The target is an HMA domain-containing protein from Pseudomonadota, possibly just one domain of it: MAIFRINDMKCGACAPRIQRSILAIDDEAKIGVNARDKTVQVSGDLSDTDYMLAIQAAGYTPELLALAEAEQANAEKPQTKCCDSTSVKTSCCG

The starting binder is a nanobody, numbered sequentially along its chain: EVQLVESGGGLVQAGGSLRLSCAASGFTVSSNSMGWYRQAPGKQRVVVASINSRSRTIYPDSVKGRFTISRDNAKNTVYLQMNSLKPEDTAVYYCAKLYLTGGGLSYHWGQGTQVTVSS

Backbone model:
């Protein structure tokens, strides 16, 4: 099981894009997205690199976390702001 | 030593096609994750195609259906077939070998090949 932090994930609408991209390469992957903590948990048979590439292709920048760091990230307060339309990276809602 | 040499770039009219090649040495392309990236002037380098060791391919929506990554294991070479080219595809295209270091993606980059699409 791998956990990725995606600091440029701004809203819950980003989650379906990330899930679609991962499922395109591994249709049996189990995916948990926490938009509040900006983390994605993936359980599947492919390498961590493959899942990172899928997240990158969805337009985001993943960082692989250790399991202990992932639990700490999940304990943080939720984020309130969704997409920022003033930036080119606003693709998180698109 | 890992080396990647891109070729096949050039000037092409909108709607045209180009095939880029990436000759690899120092490792086996079929055993690694490989990718094509592009960088337009003043912009970040972004992925346009990747292929893993099991021949699974990934494309962002902006190029899906137009670009195809493939490899020839006998030549240890990765290709990017680019069809229906648009002026927005103008960029330097880079081949990359991908690997993990310290929780992040790392790259061995080629030198890049310029693709210019005129309207």
């Amino acid at each position: 099981m791998a956990i990725f932090r995606i600091n440029d994930m701004k809203c819950g609408a980003c989650a379906p894009r990330i899930q679609r991209s991962i499922l395109a390469i591994d249709d049996e992957a189990k995916i948990g997205v926490n938009a509040r903590d900006k983390t994605v948990q993936v359980s599947g048979d492919l390498s961590d690199t493959d899942y990172m590439l899928a997240i990158q292709a969805a337009g985001y920048t993943p960082e692989l976390l250790a399991l202990a760091e992932a639990e700490q990230a999940n304990a943080e307060k939720p984020q309130t702001k969704c997409c920022d339309s003033t930036s080119v990276k606003t693709s998180c809602c698109g | 030593e890992v080396q990647l040499v891109e070729s096949g770039g050039g000037l092409v009219q909108a709607g045209g096609s180009l095939r880029l090649s990436c000759a690899a040495s120092g490792f086996t392309v079929s055993s690694n994750s490989m990718g094509w990236y592009r960088q337009a002037p003043g912009k970040q380098r972004v992925v346009v195609a990747s292929i893993n060791s099991r021949s699974r391919t990934i494309y962002p929506d902006s190029v899906k259906g137009r670009f195809t990554i493939s490899r020839d294991n006998a030549k240890n070479t990765v290709y990017l077939q680019m069809n229906s080219l648009k002026p927005e595809d103008t960029a330097v295209y880079y081949c990359a070998k991908l690997y993990l270091t310290g929780g992040g993606l790392s790259y061995h980059w080629g030198q890049g090949t310029q693709v210019t699409v005129s309207s």

All structures and binding outcomes here are computer predictions, not measurements.

The binder's Tyr107, in CDR3, hydrogen-bonds to the target's Gln56. Is the effect of Y107F on predicted affinity positive, negative, or null? Negative. The variant has no reliable placement on the target, and the starting design remains the baseline, the best so far and the one to build on. Phenylalanine lacks only tyrosine's hydroxyl, which suggests that this hydrogen bond matters.

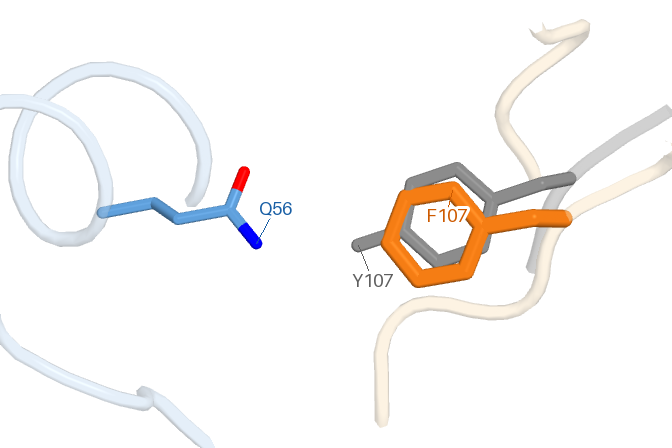
Y107F is shown beside target Gln56, with the old side chain gray, the new one orange and the target blue. Only one of the repeated predictions is pictured each time, with dashes for its possible hydrogen bonds; some don't hold up in repeat predictions, and the text doesn't count them.

In CDR2, the binder's Arg56 hydrogen-bonds to the backbone of target Ile25. Is the R56E variant expected to bind worse? Yes, worse, and its position on the target is uncertain. Glutamate may be repelled by the backbone oxygens here and by the target's nearby Asp26.

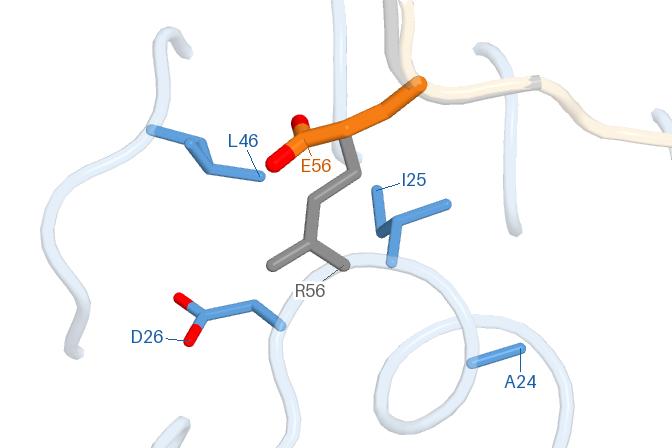
R56E is overlaid on the baseline pose near target Ala24, Ile25, Asp26 and Leu46.

What do R56G and Y107P together do to predicted affinity, given that the old residues bond to the target's Ile25 backbone and Gln56? They reduce it, and no dependable complex emerges. Losing the tyrosine hydroxyl could be enough, though glycine and proline may also disturb the binder's backbone.

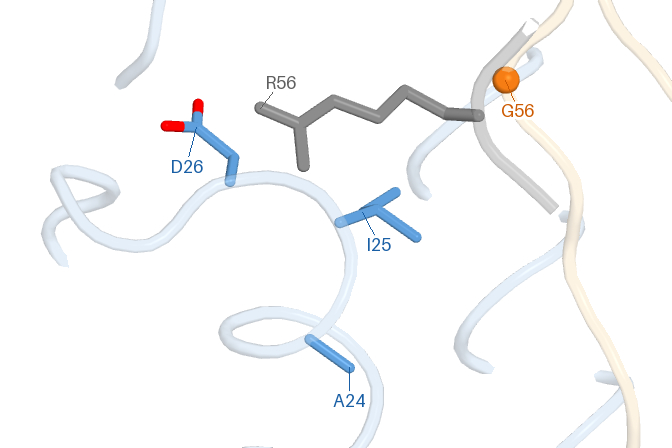
R56G is shown with target Ala24, Ile25 and Asp26.

The binder's Ile58, in CDR2, rests against target Ile25, Leu53 and Ala54. Is the modelled effect of I58W on affinity positive, negative, or null? Negative. The variant cannot be placed with confidence, perhaps because tryptophan's rigid double ring is too large for this hydrophobic patch.

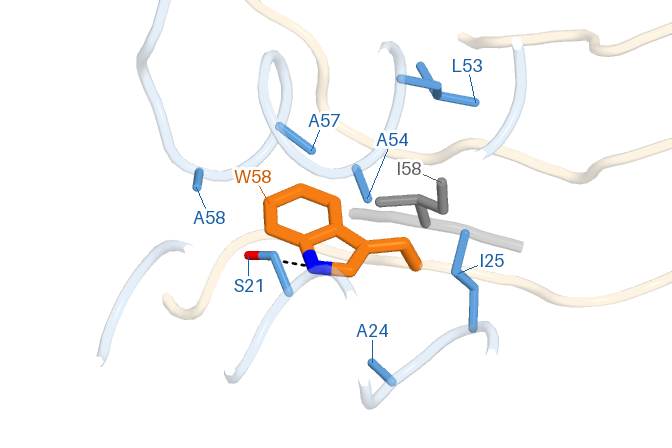
I58W is shown among target residues including Ile25, Leu53, Ala54 and Ala57.

R56A removes the binder side chain that reaches the target's Ile25 backbone. Is this variant predicted to bind worse? No, about equally, so the baseline stands. Alanine makes no lasting contact, which implies that arginine's hydrogen bond is dispensable and that glutamate's problem is more likely its negative charge.

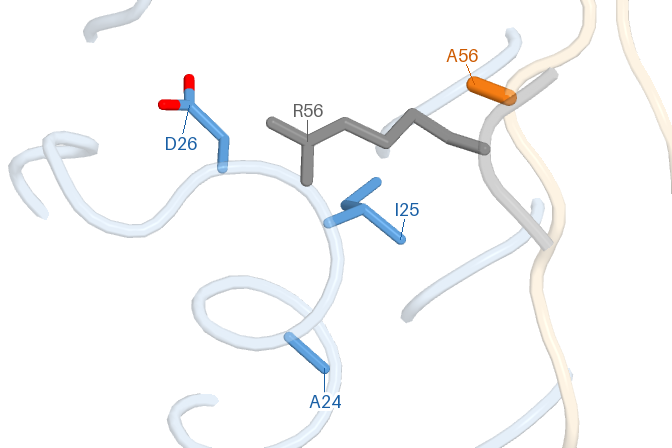
R56A appears beside target Ala24, Ile25 and Asp26.

The binder's Gly103, in CDR3, shares a backbone-to-backbone hydrogen bond with target Leu64. What does G103W do to computed affinity? It reduces it, leaving the binding geometry unresolved. Such a bulky ring may be hard to accommodate while the two backbones stay paired.

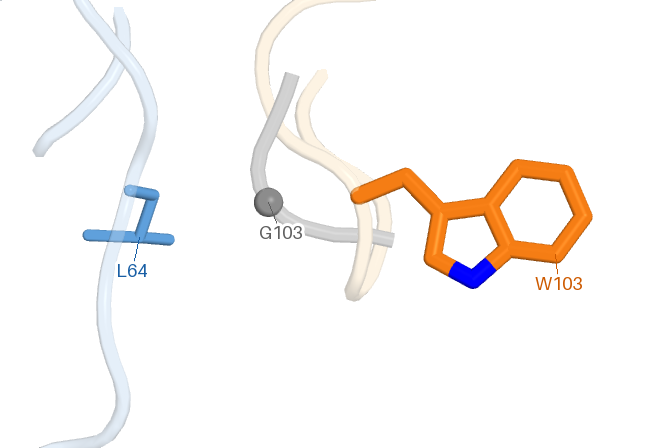
G103W appears beside target Leu64.

In CDR2, the binder's Ser50 touches target Leu53, while its Asn52 lies against target Asp50 and hydrogen-bonds to it. Is the predicted effect of S50L with N52Y positive, negative, or null? Strongly negative, with no trustworthy bound arrangement. Enlarging two neighboring side chains may crowd the target's helix, but neither substitution can be blamed alone.

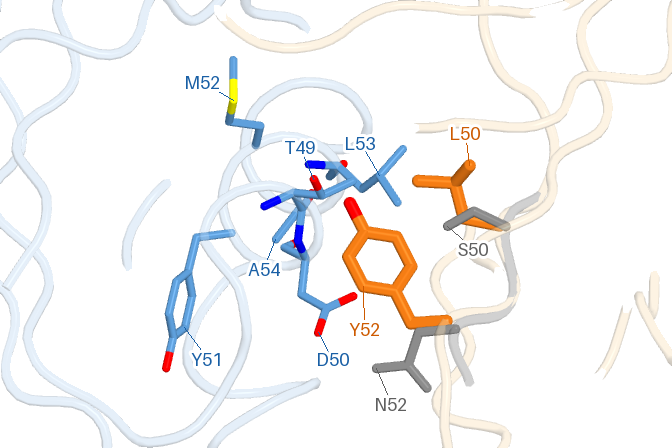
S50L and N52Y are overlaid on the baseline pose along target residues Thr49 to Ala54.

In CDR3, the binder's Leu100 leans on target Met52, and its Gly103 pairs with the backbone of target Leu64. Is a variant with L100S and G103L expected to bind worse? No, about equally, and neither substitution is kept. The serine only grazes target Asp48, Thr49 and Leu64, and the new leucine just brushes that same Leu64. Meanwhile, the binder's Ser33 gains hydrogen bonds to target Thr49 and Asp50, which may offset the losses.

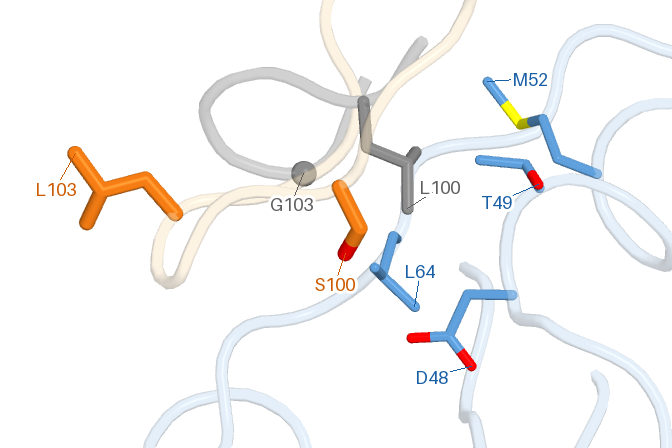
L100S and G103L are shown with target Asp48, Thr49, Met52 and Leu64.

I58M keeps a hydrophobic side chain where the binder's isoleucine meets target Ile25, Leu53 and Ala54. What does it do to predicted affinity? It lowers it, and the variant finds no convincing placement. Methionine is unbranched and more flexible, so shape probably matters here as well as hydrophobicity.

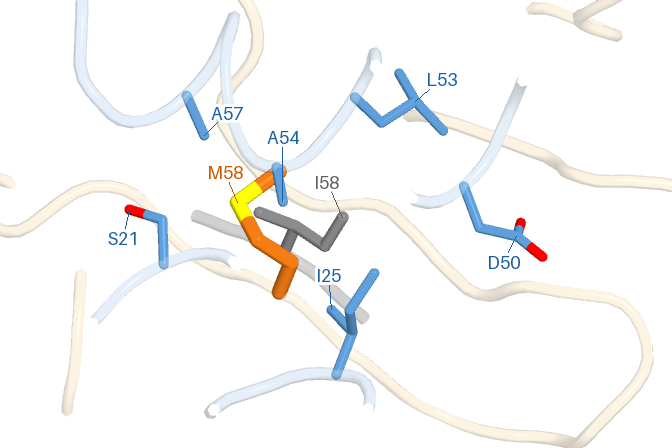
I58M is shown among target residues including Ile25, Leu53 and Ala54.

The binder's Asn52 contacts and hydrogen-bonds to target Asp50, whereas its Thr57, also in CDR2, only skims target Ile25. Is the effect of N52R with T57F on modelled affinity positive, negative, or null? Negative, by a wide margin, and the starting design is still the baseline. Arginine could in principle pair with the aspartate, but no reliable complex appears. Excess bulk at either position is a possible cause.

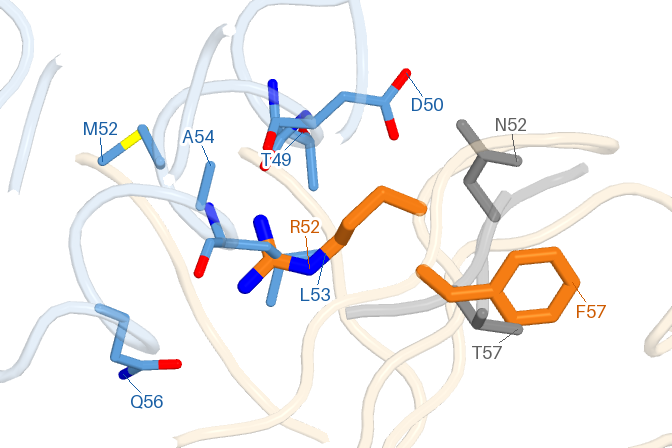
N52R and T57F are overlaid on the baseline pose near target residues including Asp50, Leu53 and Gln56.

N52L gives up the binder's hydrogen bond to target Asp50 for a nonpolar side chain of similar size. Is this variant predicted to bind worse? No, better, and it becomes the baseline. The leucine nestles against target Ile25, Asp50 and Leu53. The binder's Arg56 now also lies against target Ile25, while its Ser50 loses touch with target Leu53. Covering this largely hydrophobic surface seems to be worth more than the hydrogen bond, for which water can compete.

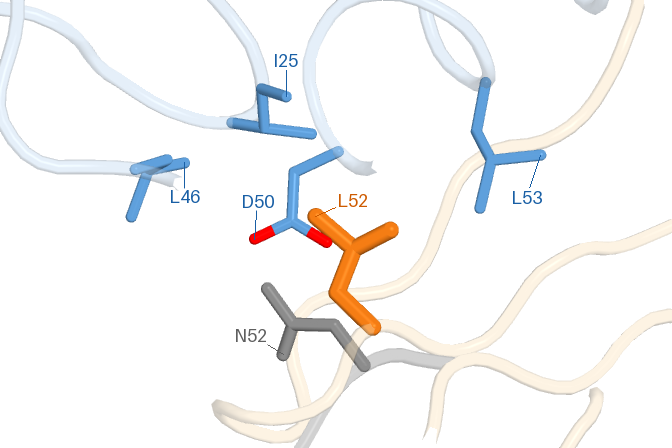
N52L is shown with target Ile25, Leu46, Asp50 and Leu53.

In this baseline, the binder's Ile58 touches target Ala57 as well as Ile25, Leu53 and Ala54. What does I58Y do to computed affinity? It reduces it sharply, with no clear bound position. Tyrosine's ring probably fits poorly between the target's helices, and its hydroxyl may lack a partner there.

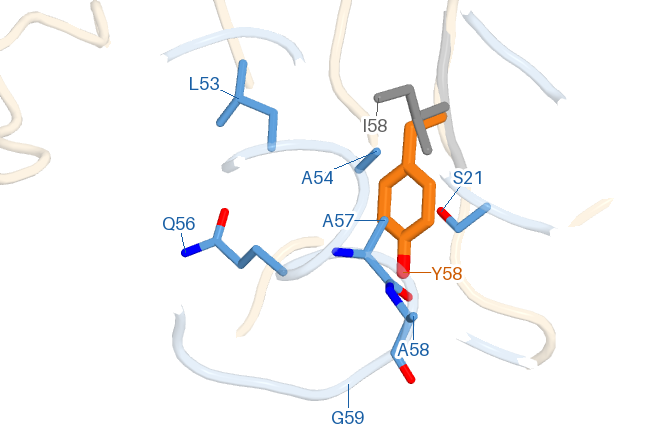
I58Y is overlaid on the baseline pose near target residues including Ser21, Leu53, Ala54 and Ala57.

I58W replaces the same isoleucine over the same target patch, now with N52L present. Is its predicted effect positive, negative, or null? Strongly negative, and the complex is again uncertain. The binder's nearby Leu52 apparently does nothing to make room for an aromatic ring.

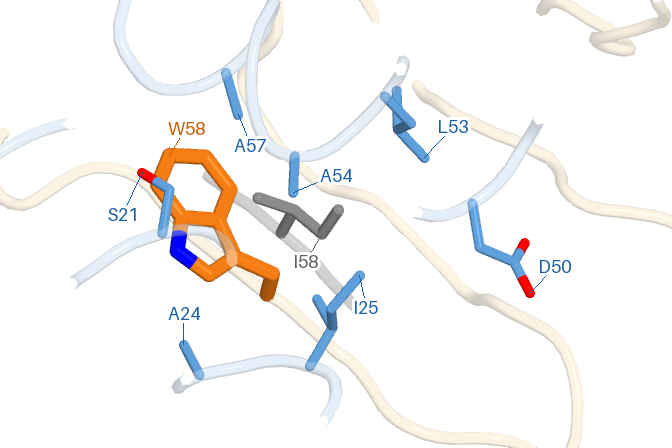
I58W is shown among target residues including Ile25, Asp50, Leu53 and Ala57.

The binder's Tyr99, in CDR3, has no consistent contact with the target. Is the Y99W variant expected to bind worse? No, better, and Y99W joins N52L in the baseline. Tryptophan makes no consistent contact either, so the contacts do not explain the gain. It might help support the loop's shape, but that is conjecture.

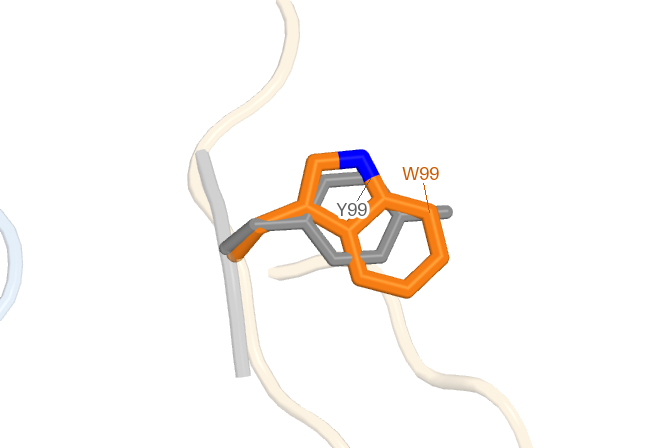
Y99W is shown with no target residue close enough to draw.

The binder's Thr28, in CDR1, does not engage the target in any stable way, while its Leu98, in CDR3, sits against target Leu53. What do T28L and L98I together do to predicted affinity? They raise it, and both are carried forward. The new leucine is no more engaged than the threonine, the isoleucine still meets target Leu53, and the binder's Leu105 loses its contact with that residue. Nothing here clearly accounts for the gain, and neither substitution can take sole credit.

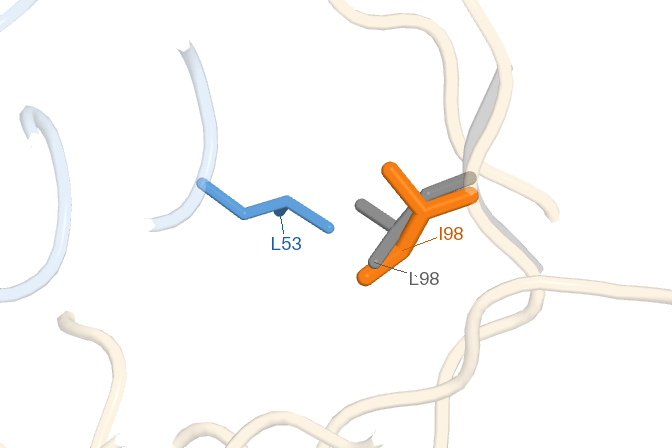
L98I appears beside target Leu53.

The binder's Ile58 still covers target Ile25, Leu53, Ala54 and Ala57. On this baseline, is the modelled effect of I58M positive, negative, or null? Negative, so isoleucine stays. This time the variant can be placed, and methionine keeps the other contacts but misses target Ala57. That supports the idea that a compact, branched side chain fills this patch better.

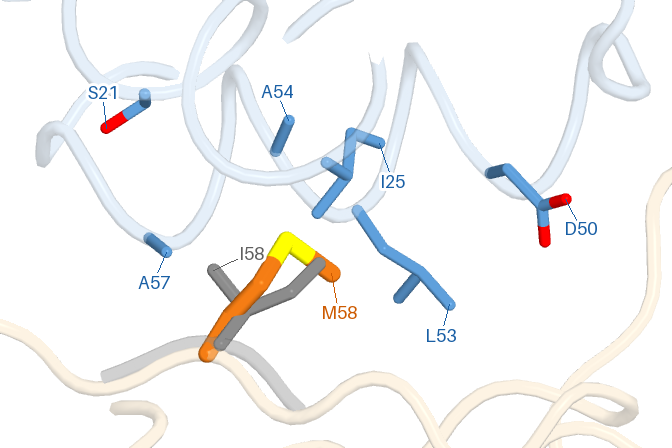
I58M is shown with target Ser21, Ile25, Asp50, Leu53, Ala54 and Ala57.

I58L moves the branch of the side chain on that patch, and G104L replaces a CDR3 glycine that only brushes target Met52. Is a variant with both predicted to bind worse? No, better, and both enter the baseline. The binder's Leu58 retains target Ile25, Leu53, Ala54 and Ala57, while its Leu104 settles against target Glu63, presumably along the nonpolar part of the glutamate. The gain could come from the added contact, a subtly better fit of Leu58, or both.

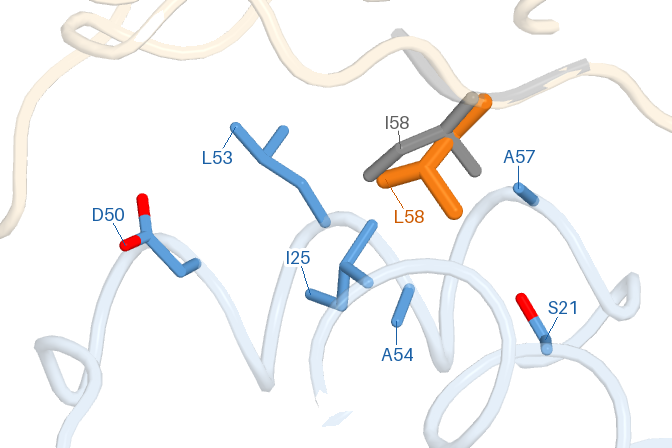
I58L is shown among target residues including Ile25, Leu53, Ala54 and Ala57.

The binder's Gly103 bonds to the backbone of target Leu64, and its Leu104 rests on target Glu63. What do G103E and L104T do to computed affinity? They leave it about the same, and the baseline is unchanged. The new glutamate keeps the backbone bond and presses against target Leu64, but comes close to the like-charged target residues Glu63 and Glu69. The threonine makes only glancing contact with target Met52 and Glu63. Gains and losses may roughly cancel.

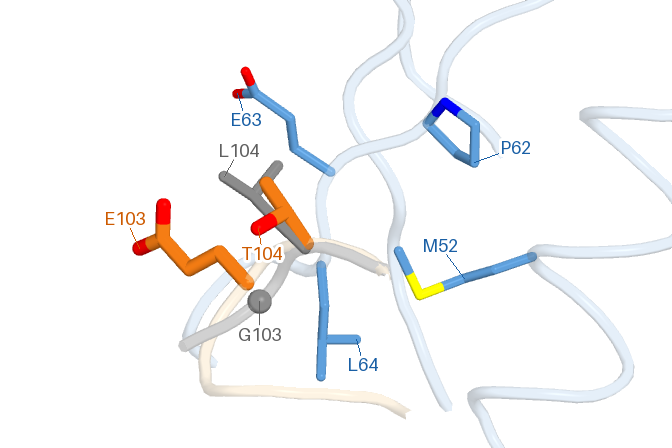
G103E and L104T are shown with target Met52, Pro62, Glu63 and Leu64.

The best design overall carries T28L, N52L, I58L, L98I, Y99W and G104L. Its interface is modelled with confidence, and it is predicted to bind far better than the starting nanobody.

Its sequence is: EVQLVESGGGLVQAGGSLRLSCAASGFLVSSNSMGWYRQAPGKQRVVVASILSRSRTLYPDSVKGRFTISRDNAKNTVYLQMNSLKPEDTAVYYCAKIWLTGGLLSYHWGQGTQVTVSS

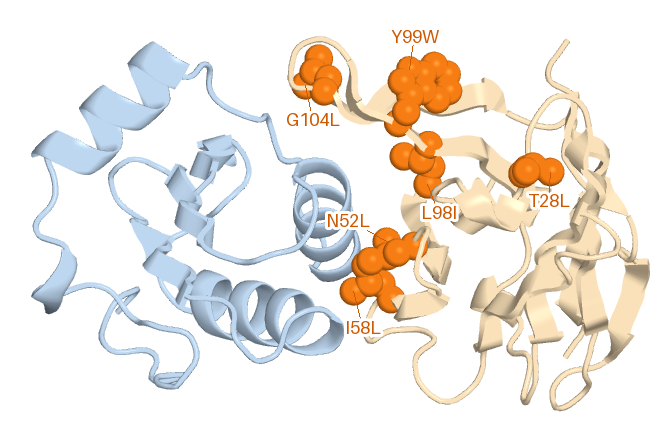
The whole final complex shows the target in pale blue and the binder in pale orange, with side chains that differ from the start as orange spheres.

The predictions favor a binder that covers the target's hydrophobic patch of Ile25, Leu53, Ala54 and Ala57 with medium-sized, branched side chains. On the binder, that means leucine at 52 and leucine or isoleucine at 58 and 98. Alongside them, the binder's Leu100 and Leu105 cover target Met52, and its Leu104 reaches target Glu63, although small polar residues at 100 or 104 are tolerated in the pairs tried. Tryptophan at binder position 99 is also favored, for reasons the contacts do not reveal.

Around this core, the predictions favor keeping the binder's Tyr107, whose hydroxyl joins framework Tyr37 in hydrogen-bonding to target Gln56, with the binder's Val47 resting on the same glutamine. Binder position 103 pairs with the backbone of target Leu64, which both glycine and glutamate can do. The binder's Asp61 forms a salt bridge with target Arg20, with the binder's like-charged Lys64 nearby, but no variant tests either.

The changes that the predictions disfavor on the binder are aromatic rings or methionine at 58, tryptophan at 103, loss of the hydroxyl at 107, and glutamate at 56, even though alanine is tolerated there. They also weigh heavily against a large residue at 52 combined with added bulk at 50 or 57.